# Fitting a helical minibinder to NrdI

A binder for this site on the bacterial protein NrdI faced two chemical tasks. One part of the surface presented acidic side chains, which are costly to remove from water without a polar or charged partner. The other presented loops with tyrosine rings and exposed backbone, offering both nonpolar surface and hydrogen-bonding groups.

Target sequence: MKVVYASRTGNVESIVNRLGVADPIQIETGGEEVHEDYILFTYTDGYGDVPVEVDDFLAANAKNLKGVVVSGDTSYGEAFCGAGSVIAEQYGVPVLYKVENEGSDDDIAQIKKVIA

Starting binder sequence: QKEREEEIKRIKIRIVQRMMRPVNRIASAILEKAEEKAKDGGKAPEEIRKALFKFNQSVKEKFSKIIDKIL

Predicted starting complex, target first:
């Protein structure tokens, strides 16, 4: 499964690197393209927003999106990982995993299982 | 016609999401202030987090209804 990710402070990048997946695509501008089924890894922008570059990317690449793994900060309570819920509703895909920041080794093991 | 209905749904959600950005930024600022005032320097009180979530959901629902009337 192709991995596409966005990272601002390094948390999502750390997760993707620890998965050891081949040739992940990083979203930098939102103009990137993917032509195969993929899973999105994204951070949450503040209180639950989808990052602007992720929103732009998804609008152009909706067809092959299969699921989302979302990183966030539990200090937001019920808004934790809110970007994932927005994307799931908007594109009709599951939130595969919610992770705090860069996640633990146990989180990485679980993510490997849900993206296999 | 199902594909057009899905596209319209995505556009509506995108518009509401963009309308919510300033509301969510205000919520973040309120939480940061509440954390500064916490006695042990910890997290914002649960009552404040719950009230902000409920308020932001209410605003989102109102925006959604407005956008539904337009589109």
């Amino acid at each position: 499964m192709k991995v596409v990710y966005a990272s601002r402070t390094g948390n999502v990048e750390s997760i993707v690197n620890r998965l050891g997946v081949a040739d992940p695509i990083q979203i930098e501008t939102g103009g990137e393209e993917v032509h195969e089924d993929y899973i999105l890894f994204t951070y949450t922008d503040g209180y639950g927003d989808v990052p602007v570059e992720v929103d732009d990317f998804l609008a152009a690449n909706a067809k092959n999106l299969k699921g989302v793994v979302v990183s966030g900060d539990t200090s937001y309570g019920e808004a934790f990982c809110g970007a994932g819920s927005v994307i799931a509703e908007q594109y009709g895909v599951p939130v595969l995993y919610k992770v705090e920041n860069e996640g633990s080794d146990d989180d990485i093991a679980q993510i490997k299982k849900v993206i296999a | 016609q199902k594909e057009r209905e899905e596209e319209i749904k995505r556009i509506k959600i995108r518009i509401v999401q963009r309308m919510m950005r300033p509301v969510n930024r205000i919520a973040s600022a309120i939480l940061e202030k509440a954390e500064e005032k916490a006695k042990d320097g910890g997290k914002a009180p649960e009552e404040i987090r719950k009230a902000l979530f409920k308020f932001n959901q209410s605003v989102k629902e109102k925006f959604s209804k407005i956008i539904d009337k337009i589109l």

All structures and binding effects described here were computed, and none is an experimental finding.

In the 71-residue starting design, the first helix placed Arg10 and Ile13 against target Gln90, Arg14 and Arg18 against target Asp55 and Asp56, and Asn24, Ala27, Ser28 and Leu31 around target Tyr47. The second helix met that tyrosine through Phe53 and Asn56. Each trial swapped residues in the best binder so far, called the reference, and was compared with it.

## Trial 1: Leu31 to His, Asn56 to Lys, Ser64 to Thr

Predicted affinity following these swaps turned out much lower. Leu31 had rested against target Tyr47 and Tyr76, and Asn56 against Tyr47, while Ser64 had no stable partner. The variant could not be placed reliably, and no single swap could be blamed.

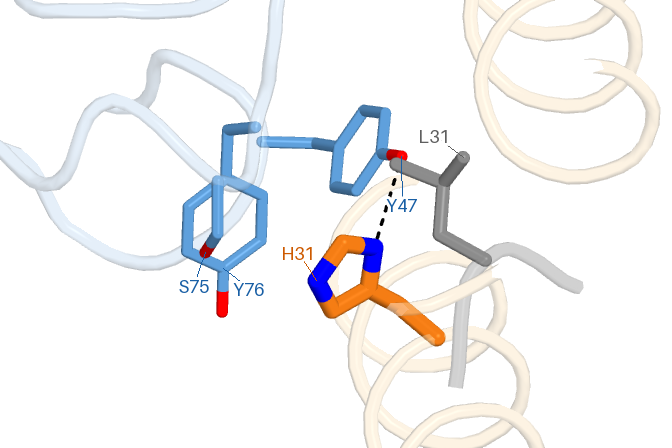
Leu31 to His, with the old side chain gray, the new one orange, and target Tyr47, Ser75 and Tyr76 blue. Dashes in these pictures mark polar contacts in a single prediction; the text goes by what most predictions agree on, which may be fewer bonds.

## Trial 2: Arg49 to Val, Asn56 to Lys

This pair seemed to hurt modelled binding badly. Arg49, on the second helix, had only brushed target Tyr47 and the loop from Ser75 to Gly77. No dependable complex emerged to show what valine or lysine did instead.

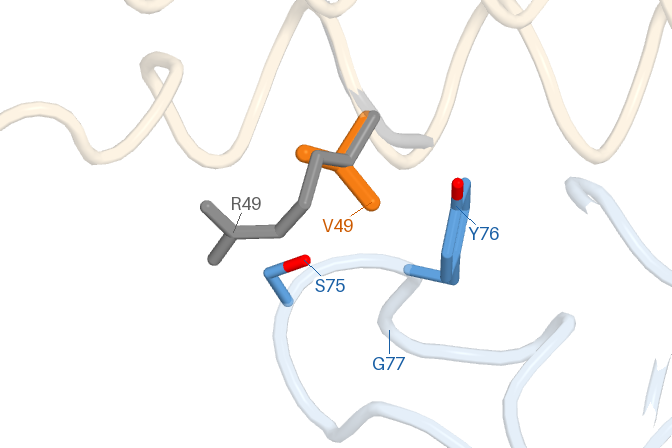
Arg49 to Val, overlaid on the earlier pose beside target Ser75, Tyr76 and Gly77.

## Trial 3: Arg10 to Leu, Arg14 to His

With these swaps, predicted affinity went sharply down. Arg10 had lain against target Gln90 and Tyr91, and Arg14 had formed salt bridges with target Asp55 and Asp56. The new contacts were uncertain, but removing positive charge beside the aspartates plausibly contributed.

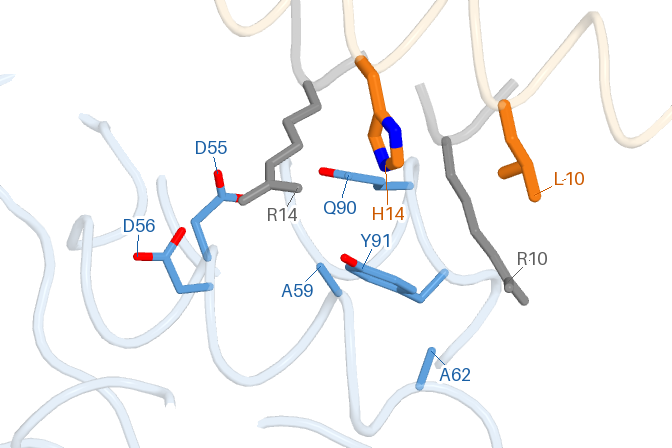
Arg10 to Leu and Arg14 to His, near target Asp55, Asp56, Gln90 and Tyr91.

## Trial 4: Lys9 to Ile, Leu52 to Tyr

Against the reference, this variant ranked far lower for predicted binding. Lys9 had hydrogen-bonded to the backbone of target Glu89, and Leu52 had grazed target Tyr47. Losing the amine or adding a bulky ring could have mattered, but no reliable placement distinguished the two.

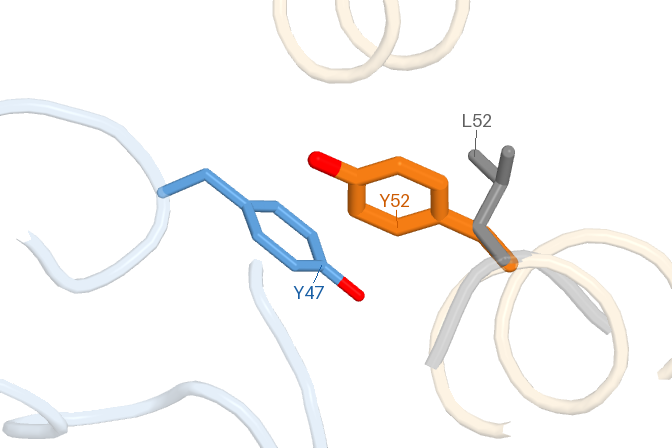
Leu52 to Tyr, overlaid on the earlier pose beside target Tyr47.

## Trial 5: Arg25 to Asn, Leu52 to Tyr

Computed affinity after these swaps turned out much lower, and the binder's position was again uncertain. Because Arg25 had no lasting target contact, suspicion fell on the recurring Tyr52, which may have crowded target Tyr47. It was not tested alone.

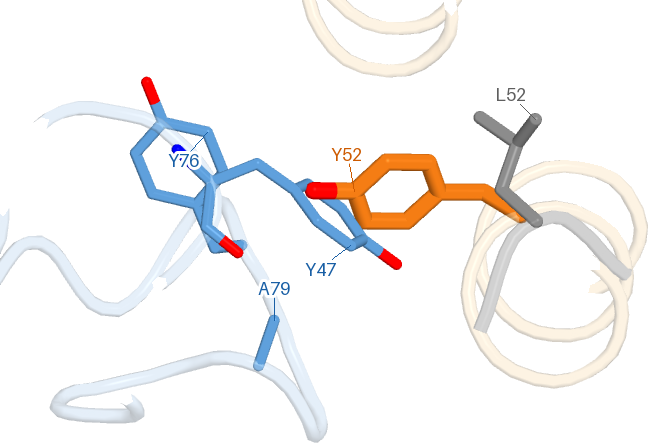
Leu52 to Tyr, overlaid on the earlier pose near target Tyr47, Tyr76 and Ala79.

## Trial 6: Asn56 to Lys

Asn56 to Lys appeared to harm predicted binding severely. A compact, neutral amide against target Tyr47 became a long, charged side chain, and no convincing complex remained. This swap alone could therefore have accounted for trials 1 and 2.

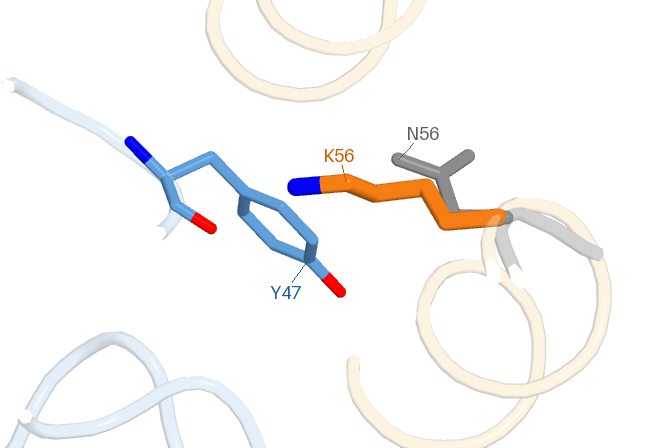
Asn56 to Lys, overlaid on the earlier pose beside target Tyr47.

## Trial 7: Glu6 to Lys, Ala27 to Leu, Lys37 to Leu

Predicted affinity went up, and all three swaps entered the reference. Leu27 lay against target Tyr47 as alanine had, and binder Asn24 gained a hydrogen bond to that tyrosine's backbone. Positions 6 and 37 had no consistent target partner before or after. Fuller covering of the ring by leucine was a plausible, though unisolated, cause.

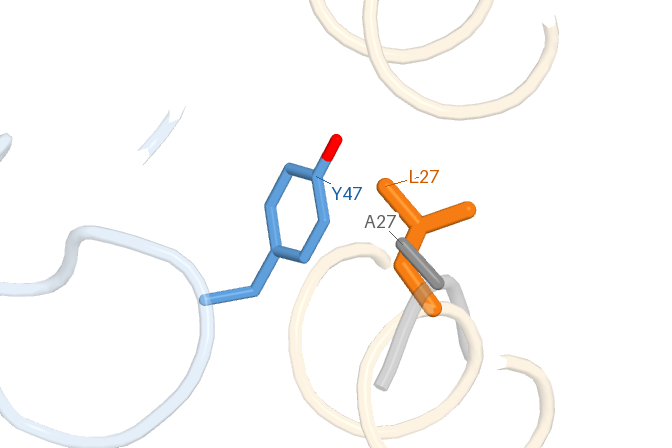
Ala27 to Leu beside target Tyr47.

## Trial 8: Asn56 to Lys

Compared with the new reference, Asn56 to Lys ranked far lower for modelled binding. Lysine kept the contact with target Tyr47 and hydrogen-bonded to its backbone. However, binder Asn24 lost its own bond to that backbone, and Lys9 lost its packing against target Glu89. The new bond may have come at the expense of the wider fit.

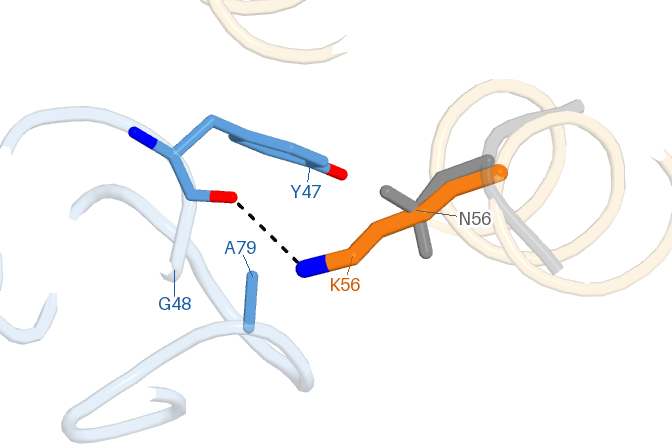
Asn56 to Lys near target Tyr47, Gly48 and Ala79.

## Trial 9: Leu31 to His, Asn56 to Lys

Expected affinity following this pair turned out much lower. Whereas Leu31 had leaned on target Tyr76, histidine reached both tyrosines and hydrogen-bonded to the backbone of target Ser75. Binder Glu35 and Arg49 also gained hydrogen bonds, but the losses of trial 8 recurred. The additions apparently could not offset the lysine.

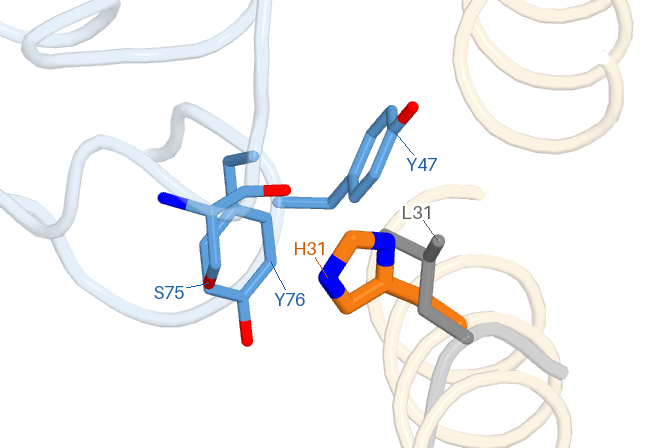
Leu31 to His near target Tyr47, Ser75 and Tyr76.

## Trial 10: Leu31 to His, Arg49 to Val

These swaps seemed to help predicted binding, and both were kept. His31 retained leucine's contact with target Tyr76 and added packing and a hydrogen bond with target Tyr47. Val49 settled against Tyr76, where arginine had only skimmed the loops.

Binder Asn56 gained a hydrogen bond with Tyr47, while Asn24, Ser28 and Phe53 lost theirs. A polar ring and a compact nonpolar group probably suited the tyrosines, although their contributions were not separated.

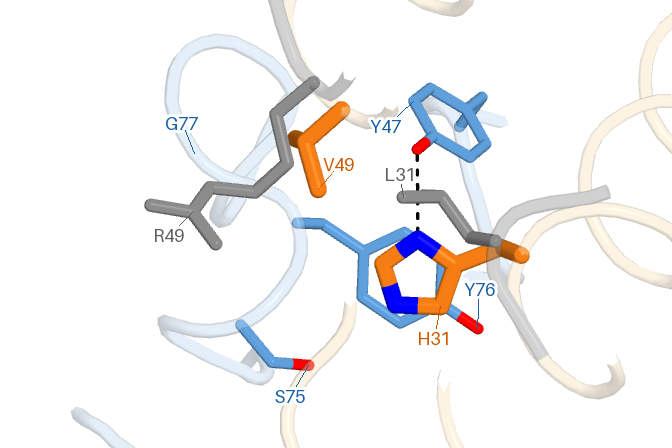
Leu31 to His and Arg49 to Val, near target Tyr47, Ser75, Tyr76 and Gly77.

## Trial 11: Ser28 to Val

With Ser28 to Val, computed affinity rose, and valine joined the reference. Both side chains only grazed target Gly46, Tyr47 and Tyr76, so local contacts did not explain the gain.

Farther along the helix, Arg14 reached target Ala59, Gln17 hydrogen-bonded to target Gln90, and Arg21 formed a salt bridge with target Asp55, while Arg18 lost its salt bridges. The helix may have settled differently.

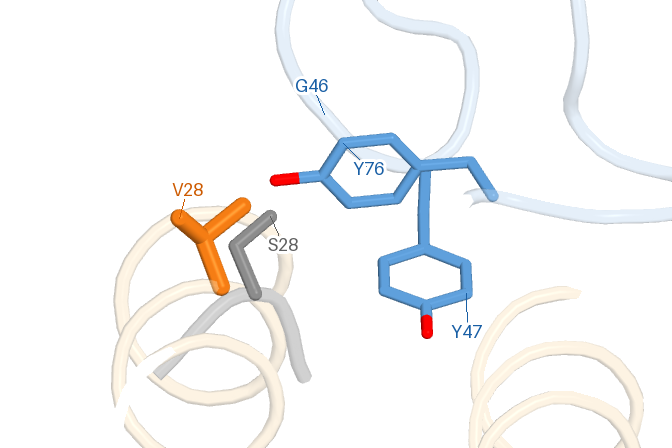
Ser28 to Val near target Gly46, Tyr47 and Tyr76.

## Trial 12: Val28 to Thr, His31 to Leu

Set against the reference, this variant ranked far lower for predicted binding and had no trustworthy placement. Leucine could not supply histidine's hydrogen bond to target Tyr47, and threonine put a hydroxyl in place of a valine methyl near the loops. Either change could have contributed.

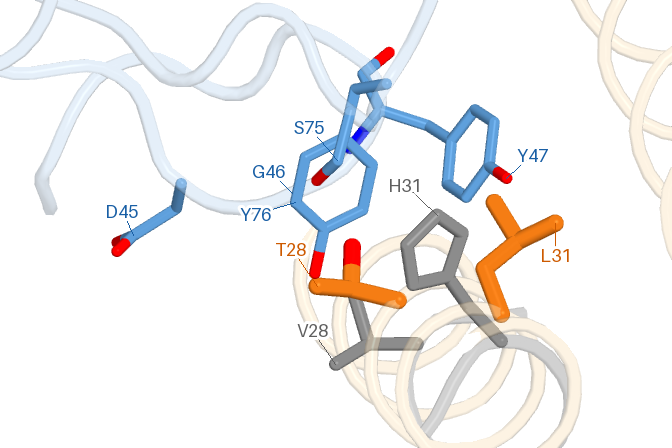
Val28 to Thr and His31 to Leu, overlaid on the earlier pose near target Gly46, Tyr47 and Tyr76.

## Trial 13: Arg14 to His, Asn24 to Lys, His31 to Leu

Modelled affinity after these swaps proved much lower. In the reference, Asn24 hydrogen-bonded to target Asp49 and the backbone of Asp45 and Tyr47. It was replaced along with the salt-bridging Arg14 and the tyrosine-binding His31. With no reliable complex, the loss could not be apportioned.

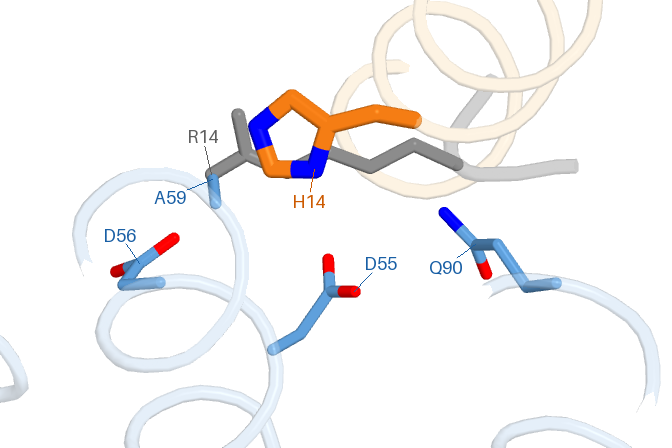
Arg14 to His near target Asp55, Asp56, Ala59 and Gln90.

## Trial 14: Ile13 to Thr, Arg14 to Glu

This pair appeared to weaken predicted binding greatly. The smaller Thr13 still touched target Gln90 but no longer Glu89. Glu14 lost arginine's salt bridges to target Asp55 and Asp56 and merely brushed Gln90. Binder Lys9, Gln17 and Asn56 also lost contacts. Repulsion between carboxylates was a likely contributor.

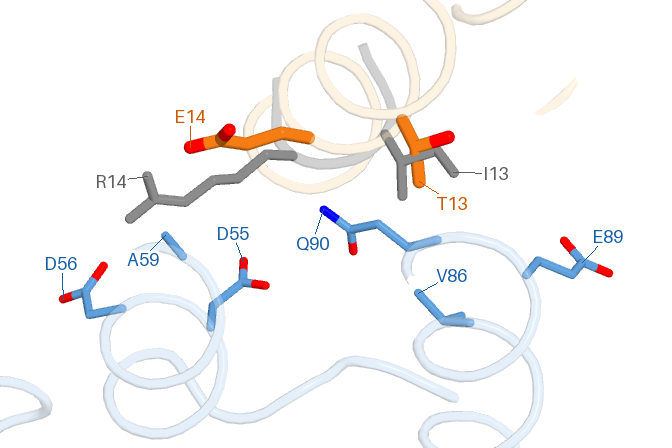
Ile13 to Thr and Arg14 to Glu, near target Asp55, Asp56, Glu89 and Gln90.

## Trial 15: Gln1 to Ser, Asn56 to Lys

Predicted affinity went up, and both swaps were carried forward. Position 1 had no regular target contact in either form. Lys56 kept asparagine's packing against target Tyr47, bonded to its backbone and formed a salt bridge with target Asp49, absent in trials 8 and 9. Binder Val28 closed on target Gly46, while Gln17 lost its hydrogen bond to target Asp55.

The accumulated swaps around the loops may have let lysine reach the carboxylate, although an effect of Ser1 could not be excluded.

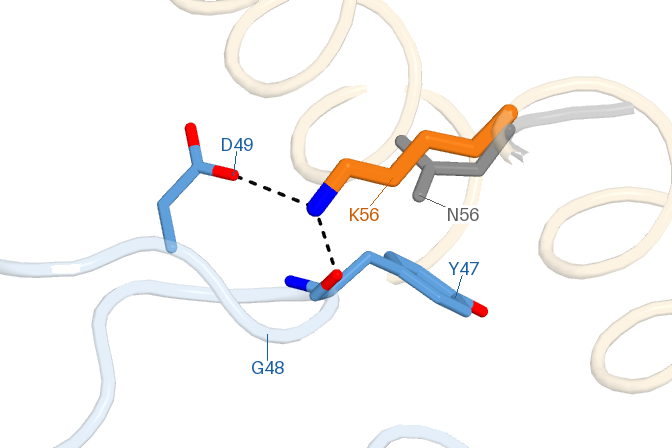
Asn56 to Lys near target Tyr47, Gly48 and Asp49.

## Trial 16: Glu35 to Ala, Ser64 to Thr

This variant ranked about equally with the reference for predicted binding and was not kept. Alanine gave up only a glancing contact with target Ser75, and neither residue at position 64 engaged the target steadily. Both positions appeared peripheral.

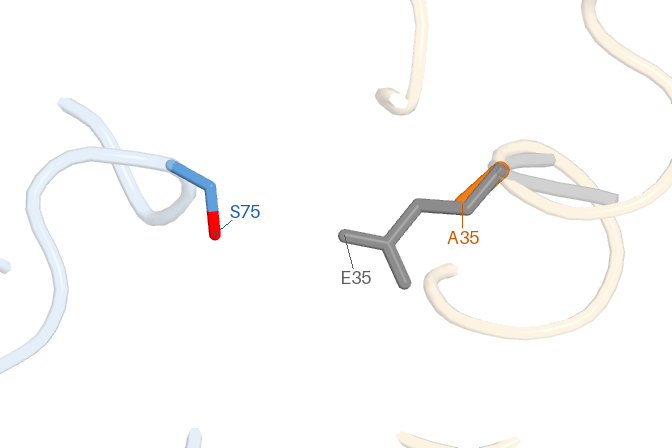
Glu35 to Ala beside target Ser75.

## The resulting design and the demands of the site

The best design came from trial 15 and ranked far above the start for predicted binding, with a confidently modelled interface. It carried Gln1 to Ser, Glu6 to Lys, Ala27 to Leu, Ser28 to Val, Leu31 to His, Lys37 to Leu, Arg49 to Val and Asn56 to Lys.

Final binder sequence: SKEREKEIKRIKIRIVQRMMRPVNRILVAIHEKAEELAKDGGKAPEEIVKALFKFKQSVKEKFSKIIDKIL

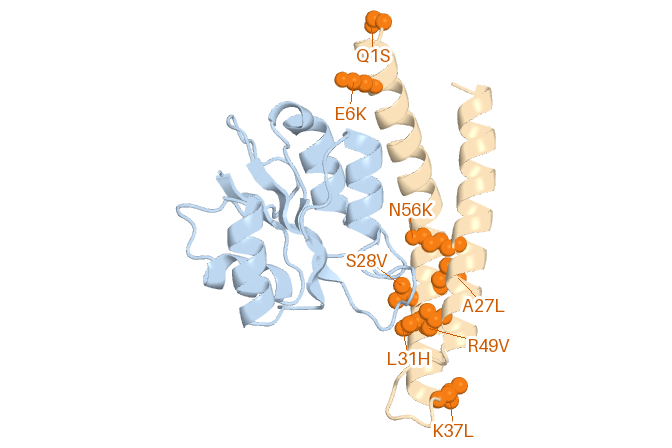
The final complex, with the target pale blue, the binder pale orange and side chains that differ from the start as orange spheres.

Along the target's helices, the predictions favored keeping binder Arg14 opposite Asp55 and Asp56, with Arg21 also meeting Asp55. Binder Lys9, Arg10 and Ile13 supplied long or branched side chains against target Glu89 to Tyr91.

At the loops, they favored surrounding target Tyr47 with the binder's nonpolar Leu27, Val49, Leu52 and Phe53, and placing Val28 against target Gly46. Binder Asn24 supplied a short hydrogen-bonding amide, and His31 a polar ring touching both tyrosines. Of the retained swaps, only Val28 was shown to help the prediction by itself.

The predictions argued against variants that removed the positive charge at binder position 14, put tyrosine at 52 or returned His31 to leucine, although each carried other swaps too. Lysine at 56 was favored only in a design where its neighbors had changed and it paired with target Asp49.